Designing a nanobody against a YlxR family protein

The target is a YlxR family protein from Thermus, with this sequence: MKHVPIRMCVACRRRRPKGELLRILLTADGFQLDPSGKLPGRGAYVCPDSPECWQEKKLRRFAGSRAKALSEALIALLGGMDGQSTHLPAG

The starting nanobody, numbered sequentially along its chain, is: QVQLQESGGGLVQAGGSLRLSCAASGTISSFYYMGWYRQAPGKQREWVAGILSSGTTSYADFVKGRFTISRDNAKNTVFLQMNSLKPEDTAVYYCNRGSGGRPIGYGPWGKGTQVTVSS

Structure prediction before any mutation:
Amino acid sequence: MKHVPIRMCVACRRRRPKGELLRILLTADGFQLDPSGKLPGRGAYVCPDSPECWQEKKLRRFAGSRAKALSEALIALLGGMDGQSTHLPAG
Amino acid sequence: QVQLQESGGGLVQAGGSLRLSCAASGTISSFYYMGWYRQAPGKQREWVAGILSSGTTSYADFVKGRFTISRDNAKNTVFLQMNSLKPEDTAVYYCNRGSGGRPIGYGPWGKGTQVTVSS
């Protein structure tokens, strides 16, 4: 049986296969969204297919005062995907 | 089953304004995200703006402060106020929703509302 890495969404705390989640990198200036999953650094994860998880309130525990900016960035990235193509991380 | 009805489009001169409406049927709790999209002839549909049930908004770069998305959660209605319209804004405008389960933009899509901006 193949083992699949499991990660927890920072918003809803549900555990999912890593490839189903959007990776978020912590940086010196805050955070960076990493849809490819290939950038170096310590990562956290959020559900890209559940707008409930993009809400500022759901992100506050993880992001603190930056939760609004993170919510706006998630909307722009995930709402901004064209209608024919959704590139989930490692799907 | 949720249905989306876009309205408020029309013909307007460059520099003018229009206000689009998107009425949705269904329970308000299932509308964590609503967004506006547009599709010009021969082009792919592109995202314009989005709003969460919390009121958080985000806009595509080409909007540059000209459009404002808003929502009335009690009426399950989302609006797009479009100011300083340019001929490049000519497109069919669609709204779409998101709830848990699927990324935004996977439909079902409504018929949209035509916006035509003449120079």

All structures and binding outcomes here are computed predictions, and none comes from an experiment.

The first trial changes the nanobody's Y to F at position 32 and Y to F at position 33, in CDR1, and L to F at position 52, in CDR2. The result is a far poorer predicted binder than the start, with no reliable pose. The original residues together cover the target's P51, E52, W54, Q55 and I75. Either the missing hydroxyls or the bulkier ring could disturb that fit.

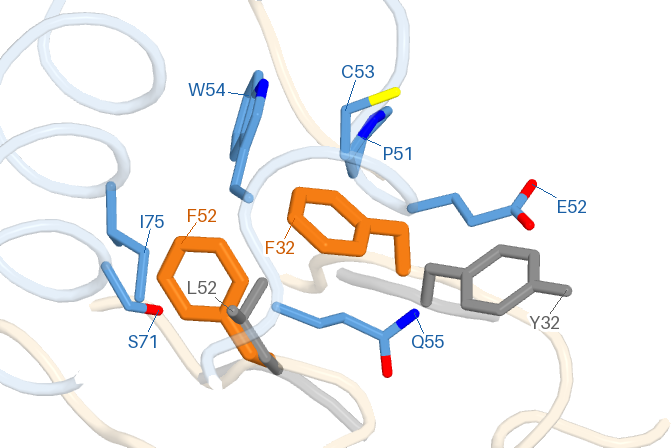
Y to F at position 32 and L to F at position 52, overlaid on the earlier pose near target P51, W54 and I75, with old side chains gray, new ones orange and target residues blue. Only one of the repeated predictions is pictured each time, with dashes for its possible hydrogen bonds; the text follows the consensus of the predictions, so the two can differ.

Trial 2 tries S to V at position 53 and Y to F at position 106, in CDR3, and again gives a much poorer predicted binder that cannot be placed confidently. The binder's S53 hydrogen-bonds to the target's Q55, which a valine side chain cannot do. Y106 has no stable contact to lose.

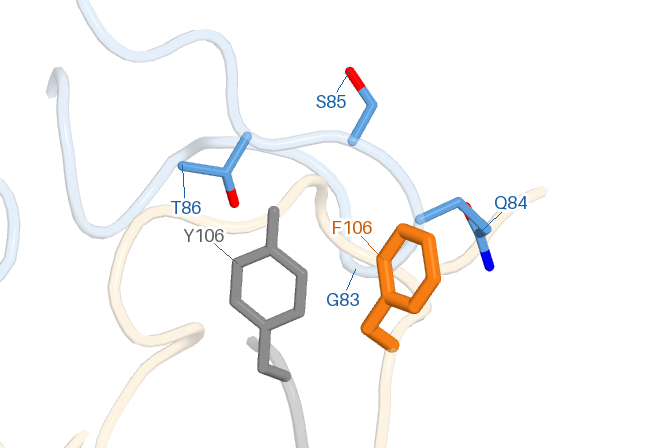
Y to F at position 106, overlaid on the earlier pose near target G83 to T86.

Trial 3 combines S to A at position 58, G to N at position 98 and S to Y at position 99. This is a better predicted binder and becomes the working design. Alanine gives up a hydrogen bond to the backbone of the target's E72, but keeps packing against E72 and I75 and adds A76. A small nonpolar group plausibly suits this helix face. In CDR3, N98 makes no lasting contact and Y99 only grazes the target's D49, though either may contribute.

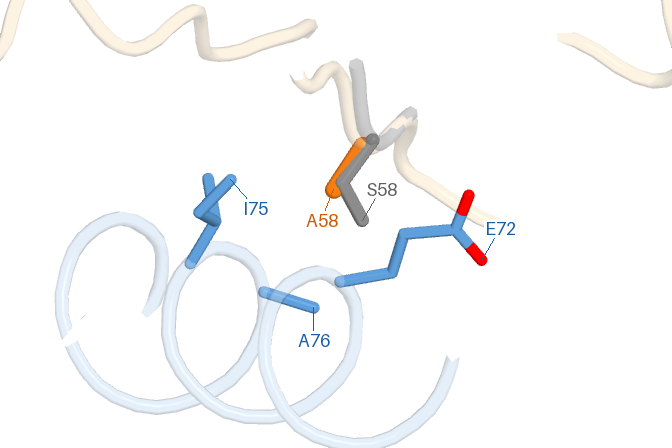
S to A at position 58, beside target E72, I75 and A76.

Trial 4, with Y to L at position 32 and Y to F at position 33, yields a poorer predicted binder than the working design. Position 32 still meets the target's P51 and E52, and position 33 still meets P51, W54 and G79, so the contacts leave the decline unexplained.

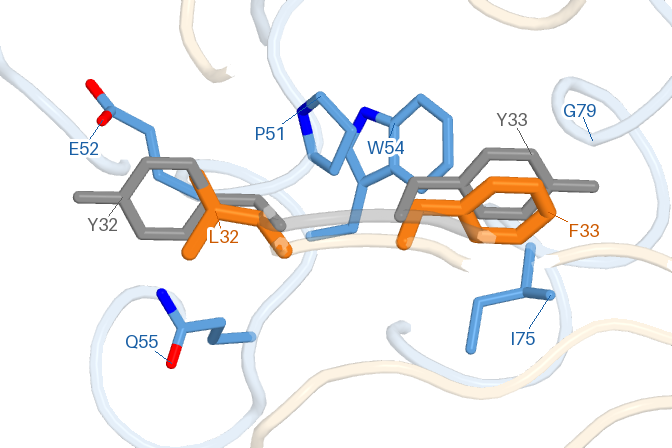
Y to L at position 32 and Y to F at position 33, near target P51, E52 and W54.

A far poorer predicted binder comes from trial 5, which makes T to I at position 56 and G to S at position 101. No trustworthy pose emerges. The binder's T56 lies against the target's S71 and I75, while G101 just brushes D49. Losing the threonine hydroxyl could matter, as could stiffening the loop.

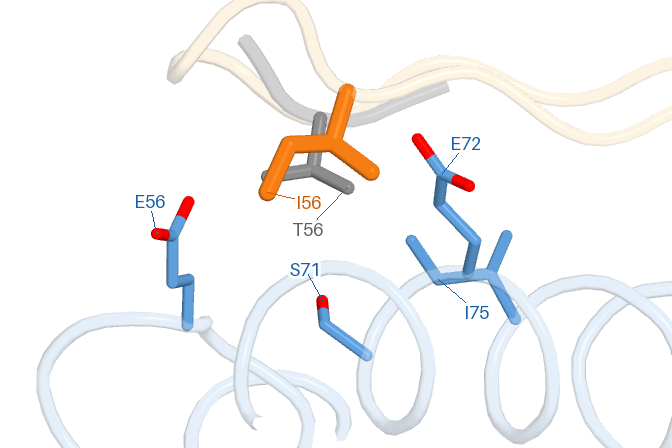
T to I at position 56, near target E56, S71 and I75.

In trial 6, S to N at position 54 and N to H at position 98 produce a much poorer predicted binder. Position 54 stays against the target's Q55, and H98 reaches P51. The nanobody shifts, and its R102 gains a salt bridge to the target's D49 but also approaches the positively charged R16. That repulsion may offset the new contacts.

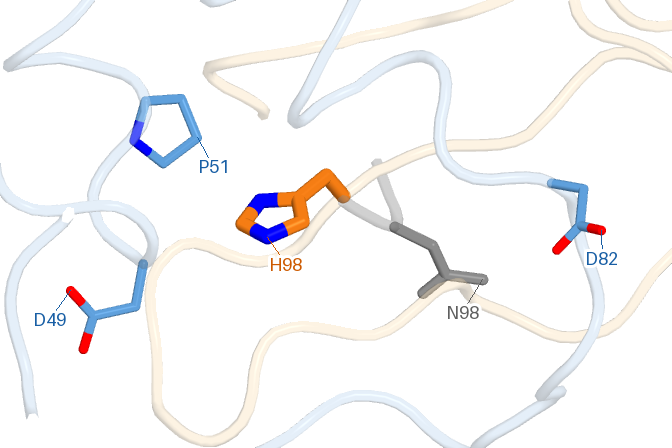
N to H at position 98, near target D49, P51 and D82.

Trial 7 brings G to Y at position 50, L to Y at position 52 and A to L at position 58. The variant is a far poorer predicted binder, without a dependable pose. All three original residues lie by the target's I75, so enlarging them together probably crowds that helix.

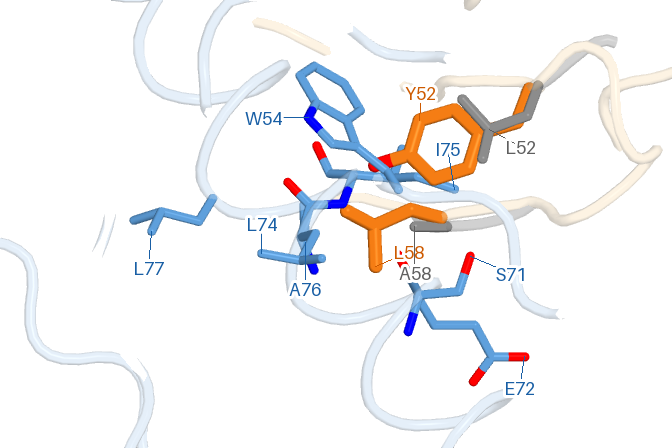
L to Y at position 52 and A to L at position 58, overlaid on the earlier pose near target W54, E72 and I75.

Trial 8 pairs Y to M at position 33 with G to E at position 100, for another much poorer predicted binder. Methionine keeps the target's P51 and W54 and trades G79 for I75. Glutamate loses the glycine's faint contact with the target's D49, perhaps because the two acids repel.

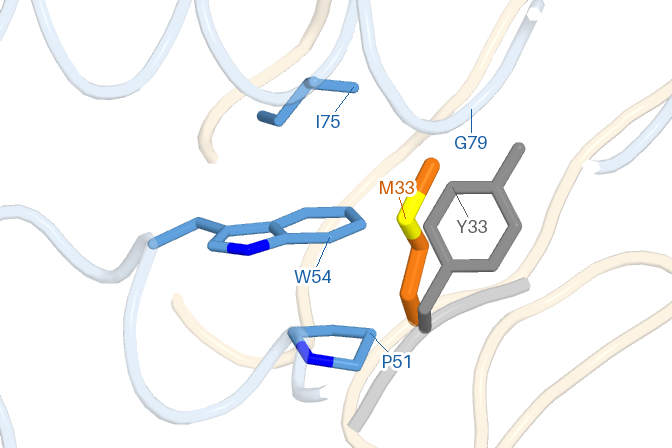
Y to M at position 33, near target P51, W54, I75 and G79.

Trial 9 makes T to N at position 56 and I to W at position 104, giving a better predicted binder that takes over as the working design. Where threonine rested on the target's S71 and I75, asparagine hydrogen-bonds to E56, including its backbone. An amide suits that role because it can both donate and accept. W104 skims the target's D49, where isoleucine had no steady partner, and the framework's Y37 gains contact with the target's D82. The hydrogen bonding is the likelier explanation, though it is not tested alone.

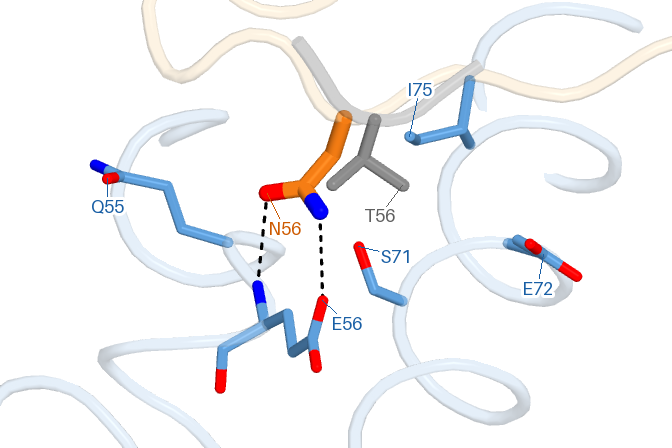
T to N at position 56, near target Q55, E56 and S71.

With L to S at position 52 and Y to T at position 106, trial 10 is a far poorer predicted binder and has no convincing pose. Serine is probably too small and polar to replace leucine against the target's W54, Q55 and I75. The binder's Y106 only grazes the target's G83 and T86.

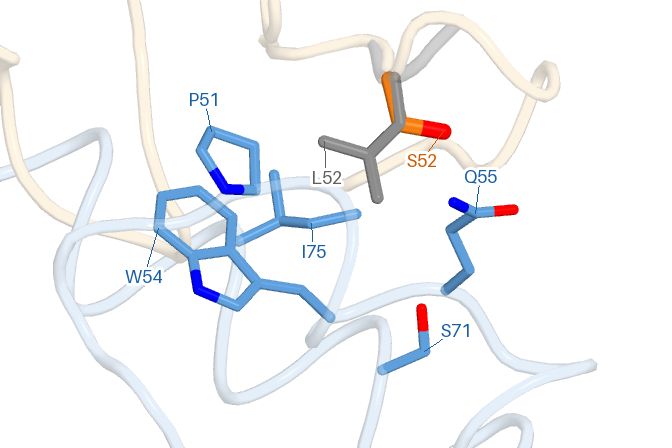
L to S at position 52, overlaid on the earlier pose near target W54, Q55 and I75.

Trial 11 takes N to T at position 56, T to P at position 57 and Y to D at position 106, and the outcome is a poorer predicted binder. Threonine returns to the target's I75 and the hydrogen bonds to E56 vanish, consistent with asparagine being useful here. P57 stays as lightly engaged as its predecessor, and D106 makes no steady contact. The pose also moves, taking the binder's S54 off the target's Q55.

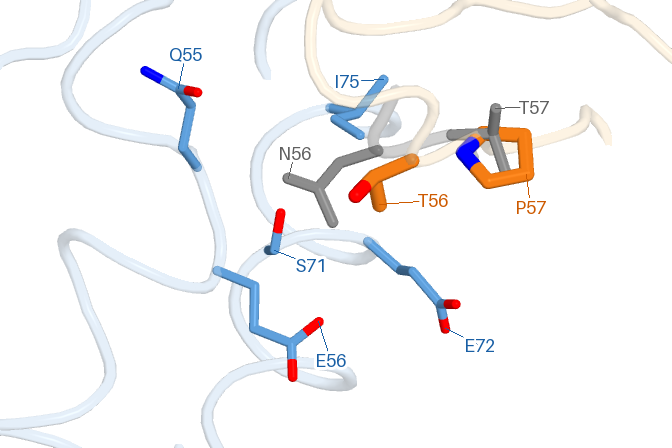
N to T at position 56 and T to P at position 57, near target E56, E72 and I75.

Trial 12 introduces Y to L at position 33, S to L at position 54 and Y to L at position 106. It is a much poorer predicted binder, and its placement is uncertain. Leucine may not match the broad ring of Y33 against the target's P51, W54 and G79, and at position 54 it puts a greasy group by the target's polar Q55.

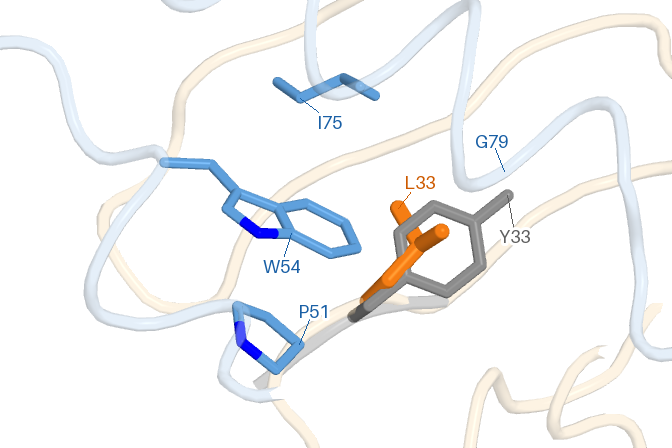
Y to L at position 33, overlaid on the earlier pose near target P51, W54 and G79.

In trial 13, L to I at position 52 and W to H at position 104 give a better predicted binder, which is now the working design. Isoleucine keeps the target's W54, Q55 and I75 and also reaches P51, although the binder's Y33 loses W54. H104 gives up the light contact with the target's D49. A differently branched side chain of the same size may fit this patch better, but the two substitutions cannot be separated.

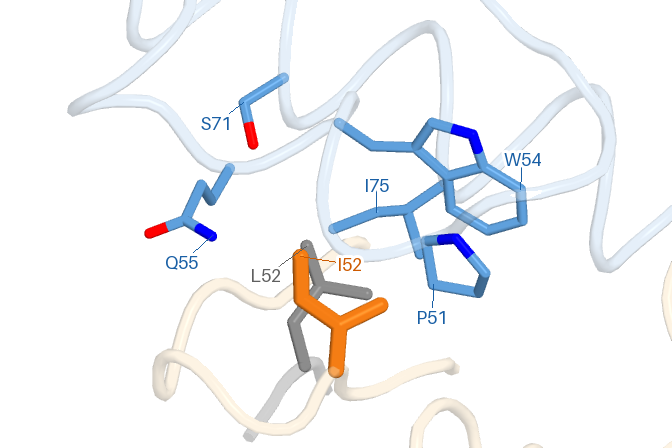
L to I at position 52, among target P51, W54, Q55 and I75.

Trial 14 tests G to F at position 50 and Y to R at position 99, and proves a far poorer predicted binder with no reliable pose. In the current working design, Y99 hydrogen-bonds to the backbone of the target's D49 and lies against D49, P51 and W54. Arginine may reproduce that ring packing badly, and F50 may crowd the target's I75.

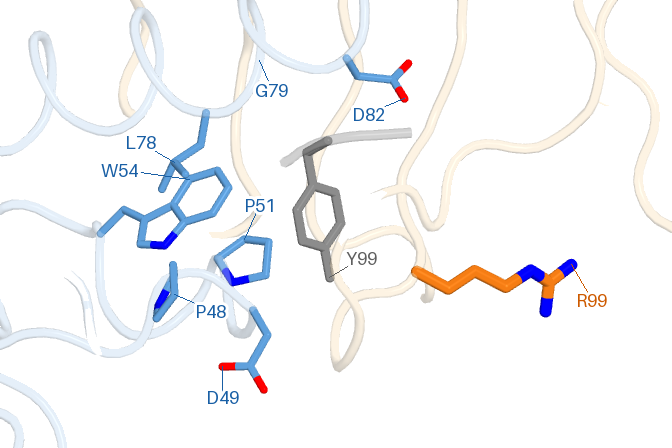
Y to R at position 99, overlaid on the earlier pose near target D49, P51 and W54.

Y to E at position 99 and G to P at position 100 make trial 15 a much poorer predicted binder. Both positions lose their hold. Glutamate brings negative charge toward the target's D49, and proline lacks the backbone NH that glycine could use in its hydrogen bond with the target's L78. In the shifted pose, the binder's Y33 and Y106 find hydrogen bonds to the target backbone, but its W47 leaves I75 and G79, and its I52 leaves P51.

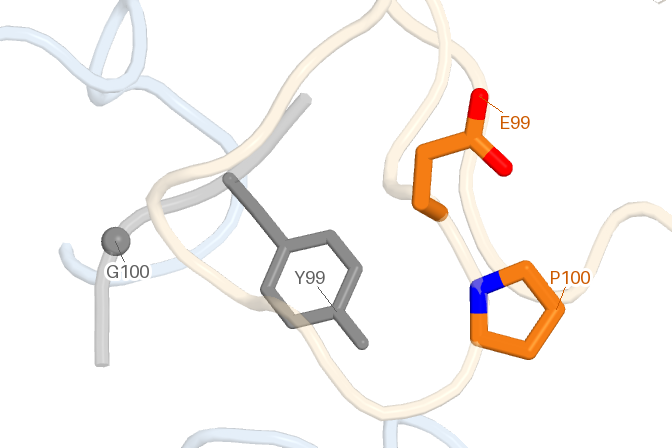
Y to E at position 99 and G to P at position 100, with the old binder overlaid on the new pose and no target residue close enough to draw.

Trial 16 combines I to Y at position 52, Y to R at position 99 and G to S at position 100. This too is a far poorer predicted binder, lacking a confident placement. It replaces two residues that share the target's P51 and W54, and serine may restrict the backbone shape that lets G100 reach the target's L78.

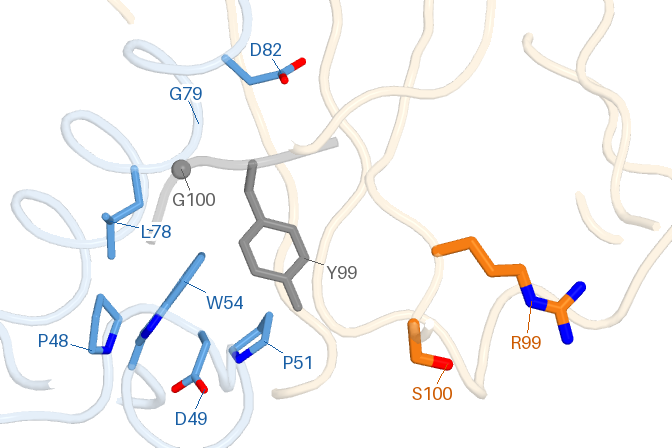
Y to R at position 99 and G to S at position 100, overlaid on the earlier pose near target D49, W54 and L78.

Trial 17 makes I to F at position 52, Y to S at position 99 and Y to G at position 106, leaving a much poorer predicted binder whose pose is unresolved. Around the target's P51 and W54, it adds a ring where an aliphatic residue fits and removes one where tyrosine fits. Y106 has no steady contact beforehand.

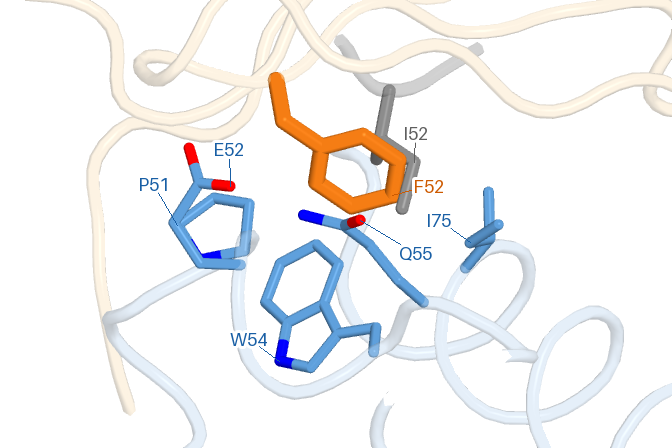
I to F at position 52, near target P51, W54, Q55 and I75.

Trial 18, with I to Y at position 52 and A to R at position 58, is also a far poorer predicted binder with no dependable pose. Arginine could in principle pair with the target's E72, but alanine already sits against E72, I75 and A76. Crowding at either position is plausible.

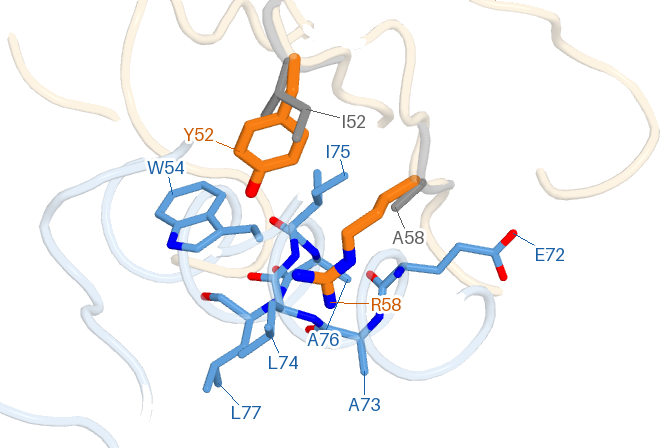
I to Y at position 52 and A to R at position 58, overlaid on the earlier pose near target W54, E72 and I75.

In trial 19, T to A at position 57 and Y to S at position 99 give a poorer predicted binder. Position 57 still only brushes the target's E72 and I75. Serine loses tyrosine's hydrogen bond and retains just faint contact with the target's D49 and P51, which suggests the ring matters. As the pose shifts, the binder's F31 and Y33 gain packing, while its Y32 leaves the target's P51 and E52 and its W47 leaves I75.

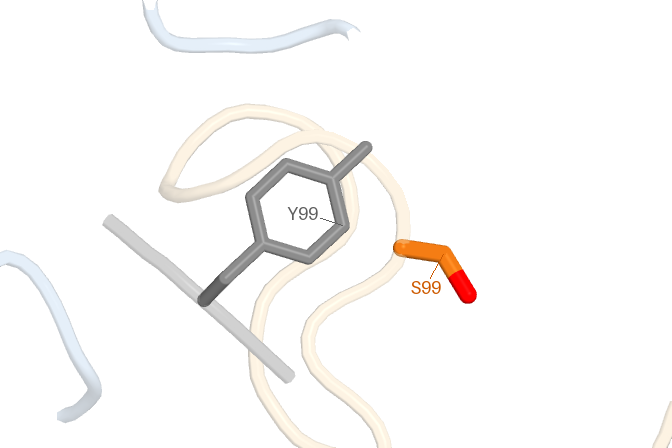
Y to S at position 99, with the old binder overlaid on the new pose and no target residue close enough to draw.

The best design overall comes from trial 13 and carries I52, N56, A58, N98, Y99 and H104. It is a far better predicted binder than the start, with a confidently modelled interface. Its sequence is: QVQLQESGGGLVQAGGSLRLSCAASGTISSFYYMGWYRQAPGKQREWVAGIISSGNTAYADFVKGRFTISRDNAKNTVFLQMNSLKPEDTAVYYCNRNYGGRPHGYGPWGKGTQVTVSS

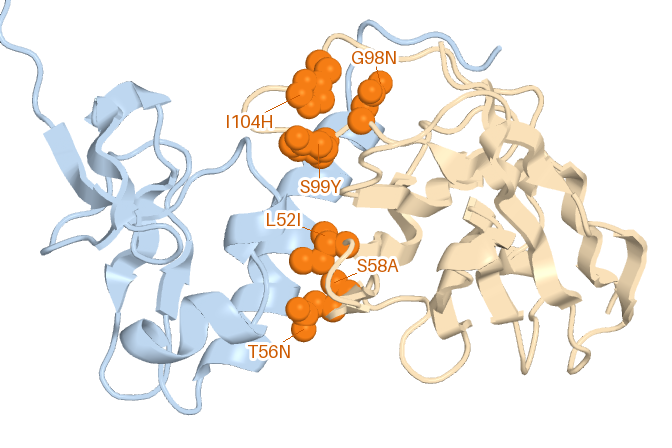
The final complex, with the target pale blue, the binder pale orange and side chains that differ from the start as orange spheres.

So what does this target want? The predictions favor close nonpolar packing over its P51, W54 and I75. That means a medium aliphatic side chain at binder position 52, tyrosines at 32, 33 and 99, and a small residue at 58, with the framework's W47 covering the target's I75, A76, G79 and G80.

They also favor hydrogen bonds to the target's backbone: from the binder's N56 to E56, Y99 to D49, G100 to L78, Y37 to G79 and R45 to P89. The binder's S54 and N98 add packing against the target's Q55 and D82.

The predictions argue against aromatics or serine at binder position 52, bulk at 50 or 58, and replacing the tyrosines or G100, particularly with acids near the target's D49. Because every trial changes several residues at once, these preferences are inferences from combinations.